# Designing a minibinder against citrate lyase acyl carrier protein

The target is citrate lyase acyl carrier protein from Bacillota.

Target sequence: MRVTRTAKAGTLESNDIFIMVSPSEAEGVTLELQSIVLAQFGRQIRETILRTVAARGVTQISILAQDRGALDYTIEARVETALDRALAEPGVIL

Starting binder sequence: ESEYLRLLKYALKNPNGFDIFIDGLKILASDNDNIISVKEMKSALKKVVKKKVVKTVSRNMKIAKKYFGDTIDLTDSHAQHFLKTVFEDLQ

Predicted structure:
Amino acid sequence: MRVTRTAKAGTLESNDIFIMVSPSEAEGVTLELQSIVLAQFGRQIRETILRTVAARGVTQISILAQDRGALDYTIEARVETALDRALAEPGVIL
Amino acid sequence: ESEYLRLLKYALKNPNGFDIFIDGLKILASDNDNIISVKEMKSALKKVVKKKVVKTVSRNMKIAKKYFGDTIDLTDSHAQHFLKTVFEDLQ
Repeated sequence: MRVTRTAKAGTLESNDIFIMVSPSEAEGVTLELQSIVLAQFGRQIRETILRTVAARGVTQISILAQDRGALDYTIEARVETALDRALAEPGVIL
Repeated sequence: ESEYLRLLKYALKNPNGFDIFIDGLKILASDNDNIISVKEMKSALKKVVKKKVVKTVSRNMKIAKKYFGDTIDLTDSHAQHFLKTVFEDLQ
């Protein structure tokens, strides 16, 4: 499944994460992560985002994530919502 | 129509409706010291959201069950933070 439109979820507030998903011309998942705790938790945040995307069967997507200290349940929720928004319209290529 | 359903519907139409959203859930959790079943919360939310976000409710309730178990304490600060995320994403 590939993403064909840009969508977003979340905020830049404390303890939140901003997620933007957009189309990618190449197969695969591209993730740019910015985080206030990147050195300590960057691997874990990447794993949570990528695991959530993979569980949805999405194999072609570009992701921008800007984290302000979100816990895993917030990260998962925002990624799922961004994907739902990017895939919601009738006629979207699946 | 039950009072909690009316409160939940009203709250989801208002960007500042989170406190009303929690009050609706507390009514649903009546007699349980503000502890709500994830299963009951899922059923109530699916009745009040627009069709386009019904799947988002189901996904959020899976996340809730993973991190909080079968029930949620509506007075817990982590639970309220999660539920604010849910509230915002269902609008």

Every structure and binding outcome described here is a computational prediction, not a measurement.

## Candidate 1

The binder's tyrosine 67 changes to tryptophan and glutamate 88 to glutamine. Predicted binding is greatly reduced, so the starting design remains the incumbent. There, Tyr67 lies against target Asp72, Tyr73 and Glu76 and hydrogen-bonds to Glu76, while Glu88 forms a salt bridge with target Arg78. The candidate cannot be placed reliably on the target, perhaps because it lacks the hydroxyl, the charge or both.

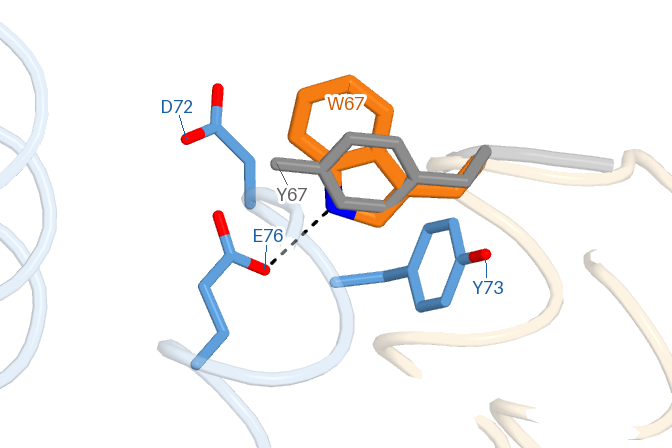
Binder tyrosine 67 to tryptophan, with the old side chain in gray, the new one in orange, and target Asp72, Tyr73 and Glu76 in blue. In every panel, a dashed line is a polar contact in that particular model; a bond that most other predictions lack is treated as absent in the text.

## Candidate 2

Changing binder isoleucine 20 to threonine and histidine 81 to aspartate is computed to be unfavorable. Ile20 has no lasting target contact, whereas His81 rests against target Asn15 and hydrogen-bonds to its backbone. A shorter, negative side chain may not sustain that interaction, although the candidate's placement is uncertain.

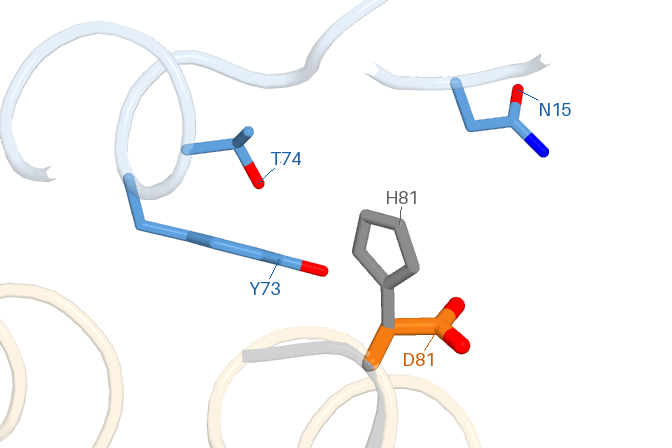
Binder histidine 81 to aspartate, overlaid on the incumbent's pose, near target Asn15, Tyr73 and Thr74.

## Candidate 3

This candidate takes binder phenylalanine 82 to glutamate and aspartate 89 to histidine. It comes out far behind in the prediction, with no dependable binding geometry. In the incumbent, Phe82 touches target Tyr73, and Asp89 pairs with target Arg78 and hydrogen-bonds to Thr81. A charge in place of aromatic packing could be costly, as could a bulkier residue at 89.

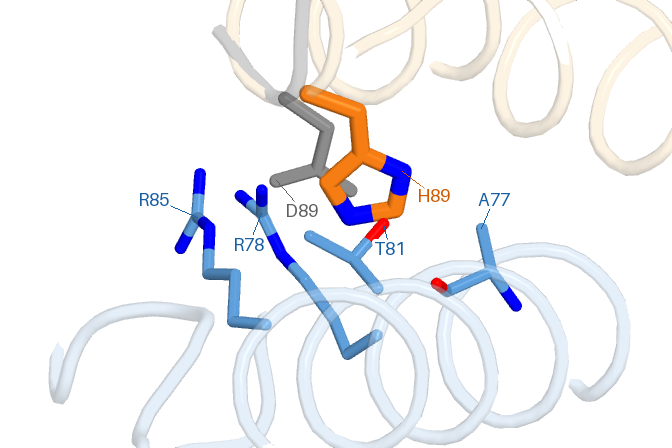
Binder aspartate 89 to histidine, overlaid on the incumbent's pose, near target Arg78, Thr81 and Arg85.

## Candidate 4

The binder substitutions are lysine 13 to glutamate, proline 15 to glutamate, serine 43 to asparagine and lysine 52 to tyrosine. The calculation disfavors the set. None of the original residues consistently touches the target. The new Tyr52, in a loop, reaches target Val92, and binder His81 gains a hydrogen bond to target Tyr73. These added contacts do not explain the decline.

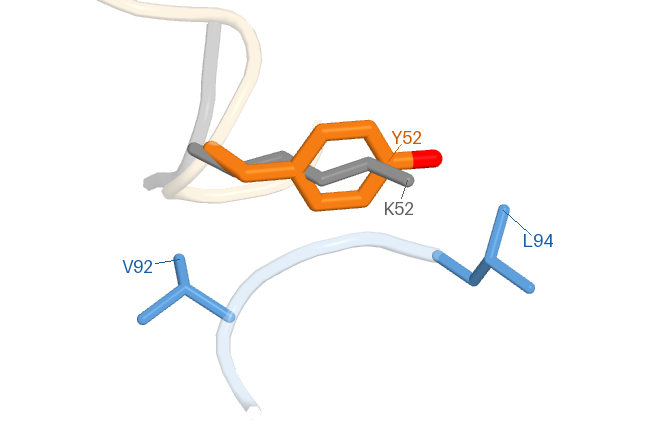
Binder lysine 52 to tyrosine, with target Val92 and Leu94.

## Candidate 5

Binder aspartate 89, in helix 5, changes to asparagine. Predicted binding is greatly improved, and this candidate becomes the incumbent.

Asp89 forms a salt bridge with target Arg78 and a hydrogen bond with Thr81. Asn89 gives up the charge pairing but hydrogen-bonds to both residues and to the backbone of target Ala77, while its own backbone bonds to target Arg85. Binder Asn60 also gains a hydrogen bond to target Thr81. An amide can donate as well as accept hydrogen bonds, which plausibly allows this wider network.

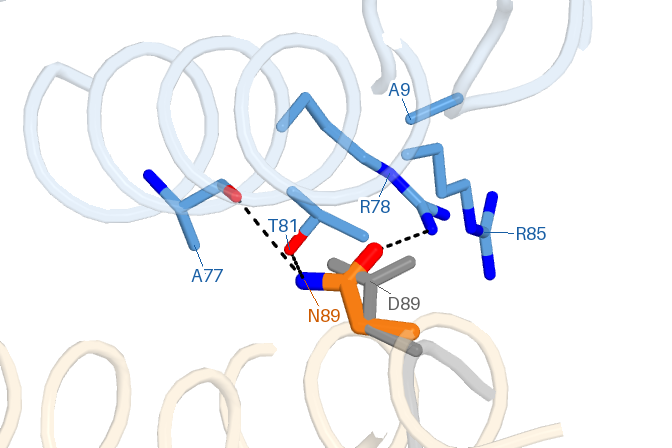
Binder aspartate 89 to asparagine, with target Ala77, Arg78, Thr81 and Arg85.

## Candidate 6

With valine 53 changed to leucine and glutamate 88 to aspartate, the binder comes out behind in the prediction. Loop position 53 has no stable target contact either way. The shorter Asp88 keeps the salt bridge to target Arg78 and is no longer close to the negative target Asp16, so the contacts offer no clear cause.

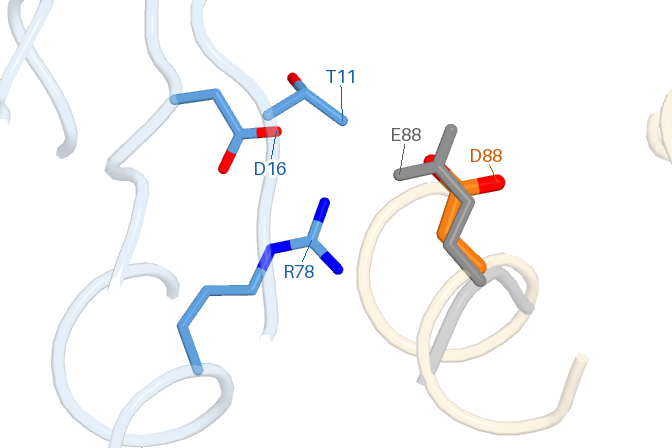
Binder glutamate 88 to aspartate, with target Thr11, Asp16 and Arg78.

## Candidate 7

The single binder substitution threonine 85 to serine is computed to be unfavorable. Thr85, in helix 5, sits against target Arg78, whereas Ser85 only grazes target Thr74 and Arg78. Serine keeps the hydroxyl but lacks the methyl group, which suggests that the methyl supplies useful packing.

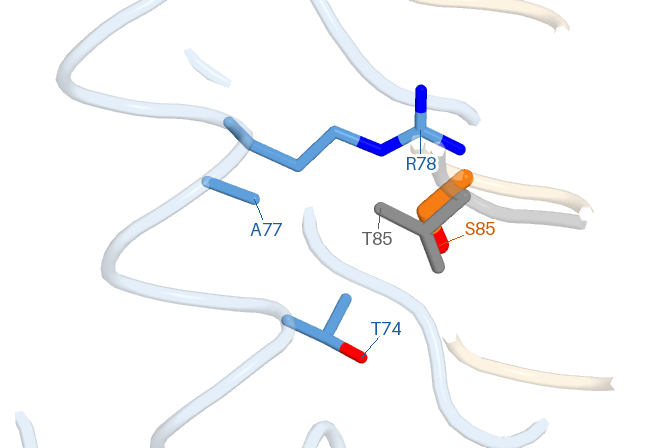
Binder threonine 85 to serine, with target Thr74, Ala77 and Arg78.

## Candidate 8

Binder phenylalanine 68 changes to valine, phenylalanine 82 to tyrosine, threonine 85 to lysine and glutamate 88 to leucine. Predicted binding falls sharply, and no reliable complex emerges. In the incumbent, both phenylalanines contact target Tyr73, while Thr85 and Glu88 engage target Arg78. The substitutions probably disturb the aromatic packing and give Arg78 a positive neighbor while removing its negative partner, but their effects cannot be separated.

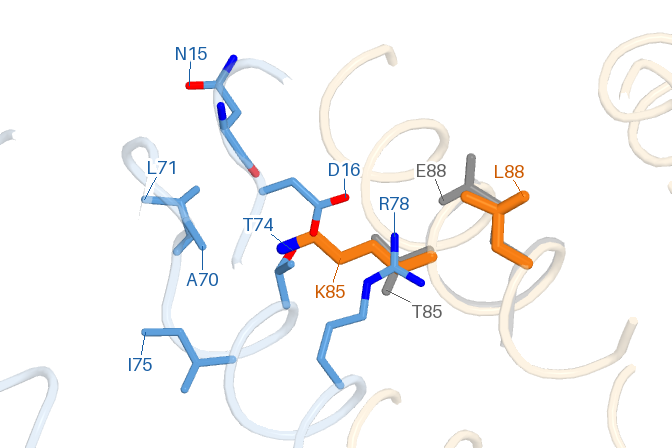
Binder threonine 85 to lysine and glutamate 88 to leucine, overlaid on the incumbent's pose, near target Asn15, Asp16, Thr74 and Arg78.

## Candidate 9

In binder helix 4, isoleucine 63 changes to asparagine and phenylalanine 68 to tyrosine. The pair is strongly disfavored by the calculation. Ile63 covers target Tyr73, Glu76 and Ala77, and Phe68 also meets Tyr73. The new contacts cannot be assigned with confidence, but both substitutions add polar groups to a patch that seems to prefer hydrophobic ones.

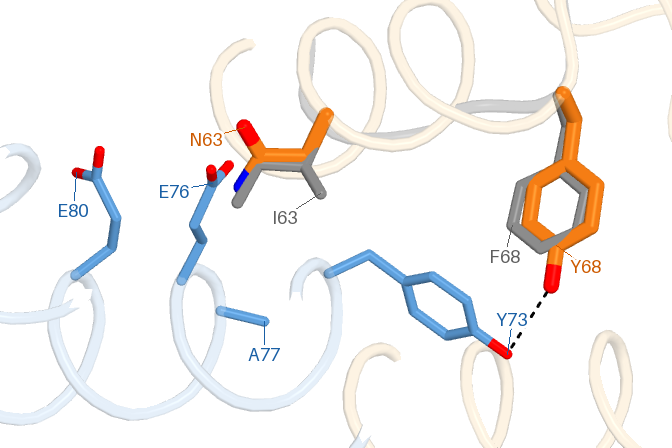
Binder isoleucine 63 to asparagine and phenylalanine 68 to tyrosine, with target Tyr73, Glu76, Ala77 and Glu80.

## Candidate 10

Taking binder arginine 59 to tyrosine and tyrosine 67 to arginine leaves the candidate far behind in the prediction. Arg59 lies along target Arg56 and Glu80 and forms a salt bridge with Asp84, which a neutral tyrosine cannot do. Arginine at 67 may also be a poor replacement for the ring against target Asp72, Tyr73 and Glu76. The modelled placement is too uncertain to confirm either explanation.

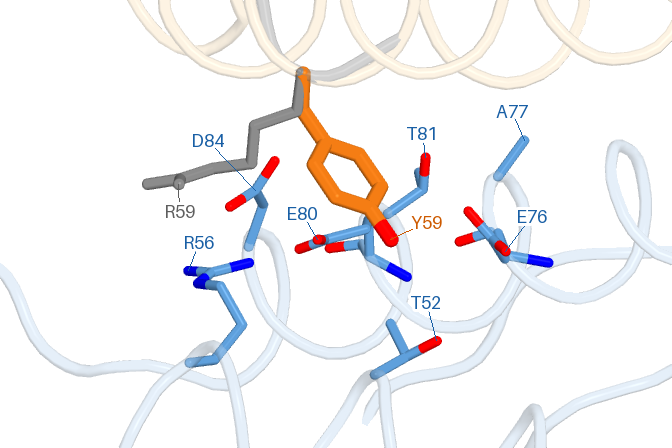
Binder arginine 59 to tyrosine, overlaid on the incumbent's pose, near target Arg56, Glu80 and Asp84.

## Candidate 11

Binder lysine 66 changes to asparagine and tyrosine 67 to lysine. This is computed to be highly unfavorable, and the binder finds no well-defined position. Both original residues hold target Glu76, Lys66 through a salt bridge and Tyr67 through a hydrogen bond and packing. Moving the positive charge along by one residue apparently does not compensate for removing them.

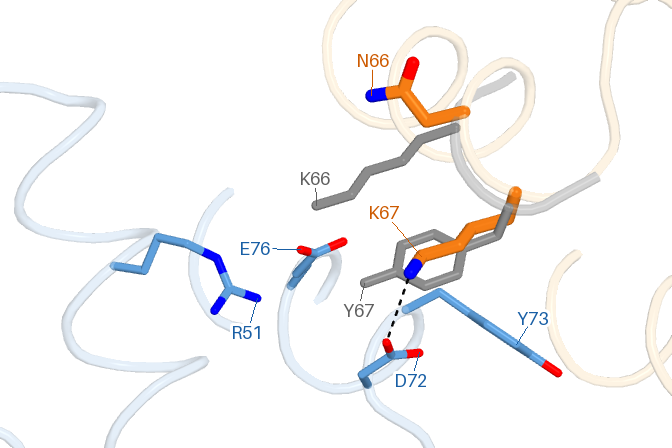
Binder lysine 66 to asparagine and tyrosine 67 to lysine, with target Arg51, Asp72, Tyr73 and Glu76.

## Candidate 12

Binder asparagine 60 changes to leucine and asparagine 89 back to aspartate. The candidate comes out ahead in the prediction and becomes the incumbent. Position 60, in helix 4, trades a hydrogen bond to target Thr81 for packing against target Ala77. Asp89 regains its salt bridge to target Arg78 and keeps hydrogen bonds to Thr81 and Arg85, but loses the bond to the Ala77 backbone.

This binder differs from the start only by Leu60, so the predicted gain over the start belongs to that substitution. Leucine plausibly suits the nonpolar methyl group of Ala77. Leu60 with Asn89 is untested.

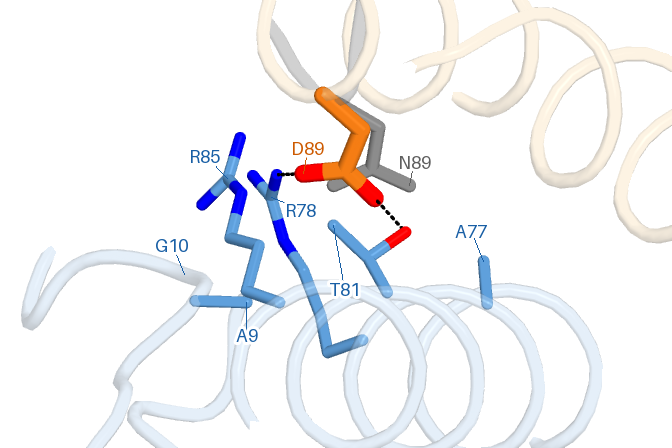
Binder asparagine 89 to aspartate, with target Ala77, Arg78, Thr81 and Arg85.

## Candidate 13

The binder substitutions are lysine 52 to leucine, threonine 85 to lysine, glutamate 88 to aspartate and aspartate 89 to serine. Predicted binding is much reduced, with no trustworthy arrangement of the complex. Lys52 has no regular target partner, but Thr85, Glu88 and Asp89 all engage target Arg78. Adding a positive charge and removing a negative one beside that arginine is a likely cause.

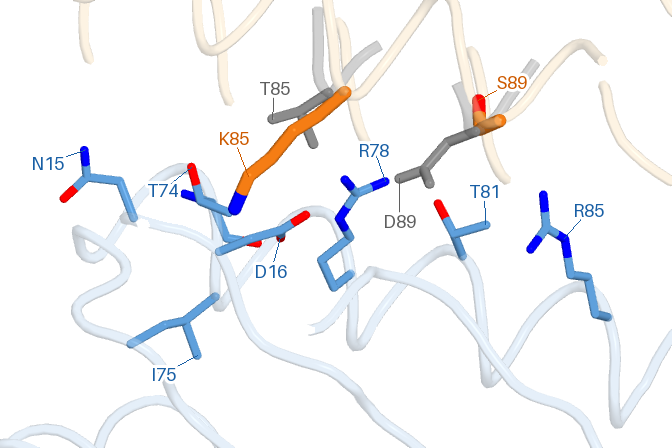
Binder aspartate 89 to serine and threonine 85 to lysine, overlaid on the incumbent's pose, near target Thr74, Arg78, Thr81 and Arg85.

## Candidate 14

Binder tyrosine 4 changes to glutamate, tyrosine 10 to alanine, isoleucine 20 to threonine and lysine 42 to glutamine. The set is favored by the calculation and carried forward in the new incumbent. These positions lie in helices 1 to 3 and make no persistent target contact before or after, so contacts do not explain the gain. Thr20 also appears in candidate 2, which hints, without proof, that Asp81 is the liability there.

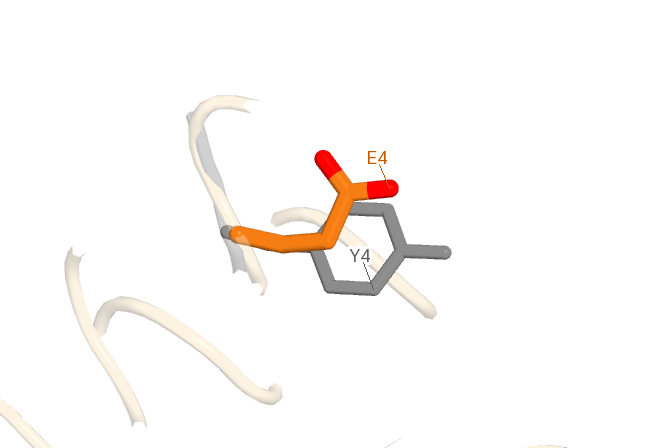
Binder tyrosine 4 to glutamate, with no target residue near enough to draw.

## Candidate 15

Changing binder lysine 52 to alanine and serine 77 to proline leaves predicted binding essentially unchanged, and the incumbent stays. Neither loop position 52 nor position 77 in helix 5 steadily engages the target with either side chain, which is consistent with this tolerance.

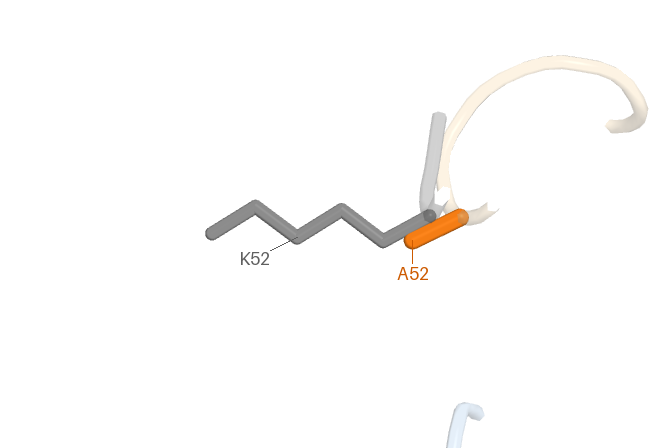
Binder lysine 52 to alanine, with no target residue close enough to show.

## Candidate 16

Binder isoleucine 27 changes to leucine and glutamate 88 to aspartate. The candidate comes out about level in the prediction and is not adopted. Position 27, in helix 2, remains without a stable target contact. Asp88 keeps the salt bridge to target Arg78 and sits farther from Asp16, as in candidate 6. The decline in that candidate may therefore reflect Leu53 or its different residues elsewhere, such as Asn89.

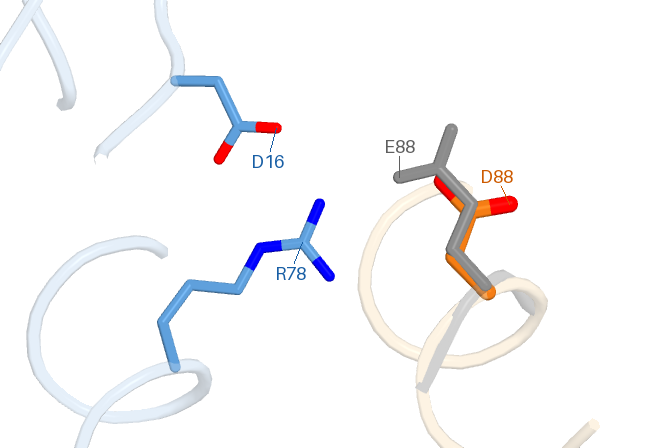
Binder glutamate 88 to aspartate, with target Asp16 and Arg78.

## The final design

Candidate 14 is the best design overall, far ahead of the start in the prediction and with a confidently modelled interface. It carries tyrosine 4 to glutamate, tyrosine 10 to alanine, isoleucine 20 to threonine, lysine 42 to glutamine and asparagine 60 to leucine.

Final binder sequence: ESEELRLLKAALKNPNGFDTFIDGLKILASDNDNIISVKEMQSALKKVVKKKVVKTVSRLMKIAKKYFGDTIDLTDSHAQHFLKTVFEDLQ

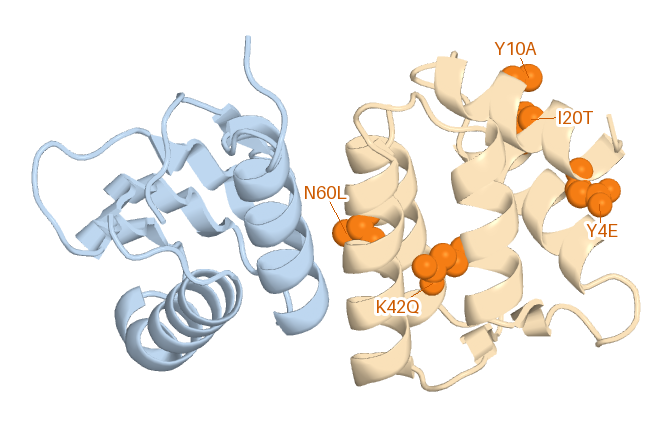
The final complex, with the target in pale blue, the binder in pale orange and side chains that differ from the start as orange spheres.

## What this target wants from a binder

Binder helices 4 and 5 carry the modelled interface. The predictions favor a hydrophobic center, with binder Leu60, Ile63, Tyr67, Phe68 and Phe82 covering target Tyr73 and Ala77. Polar partners surround it: binder Thr56 and Arg59 meet target Asp84, binder Lys66 and Tyr67 meet target Glu76, and binder His78 and His81 hydrogen-bond to target Tyr73 and Asn15, respectively. Of these, only Leu60 is tested in isolation, and Thr56 and His78 are never varied.

Around target Arg78, the predictions favor threonine over serine at binder position 85 and, less certainly, an acidic residue at 88. Position 89 appears to need a compact side chain that bonds to target Arg78 and Thr81. Asparagine is strongly favored over aspartate alongside binder Asn60, while the final design pairs aspartate with Leu60.

The calculations disfavor combinations that make the hydrophobic center more polar, replace binder Tyr67 or put lysine at 85. They also reward some changes away from the interface and penalize others, so an added contact alone is no assurance of better predicted binding.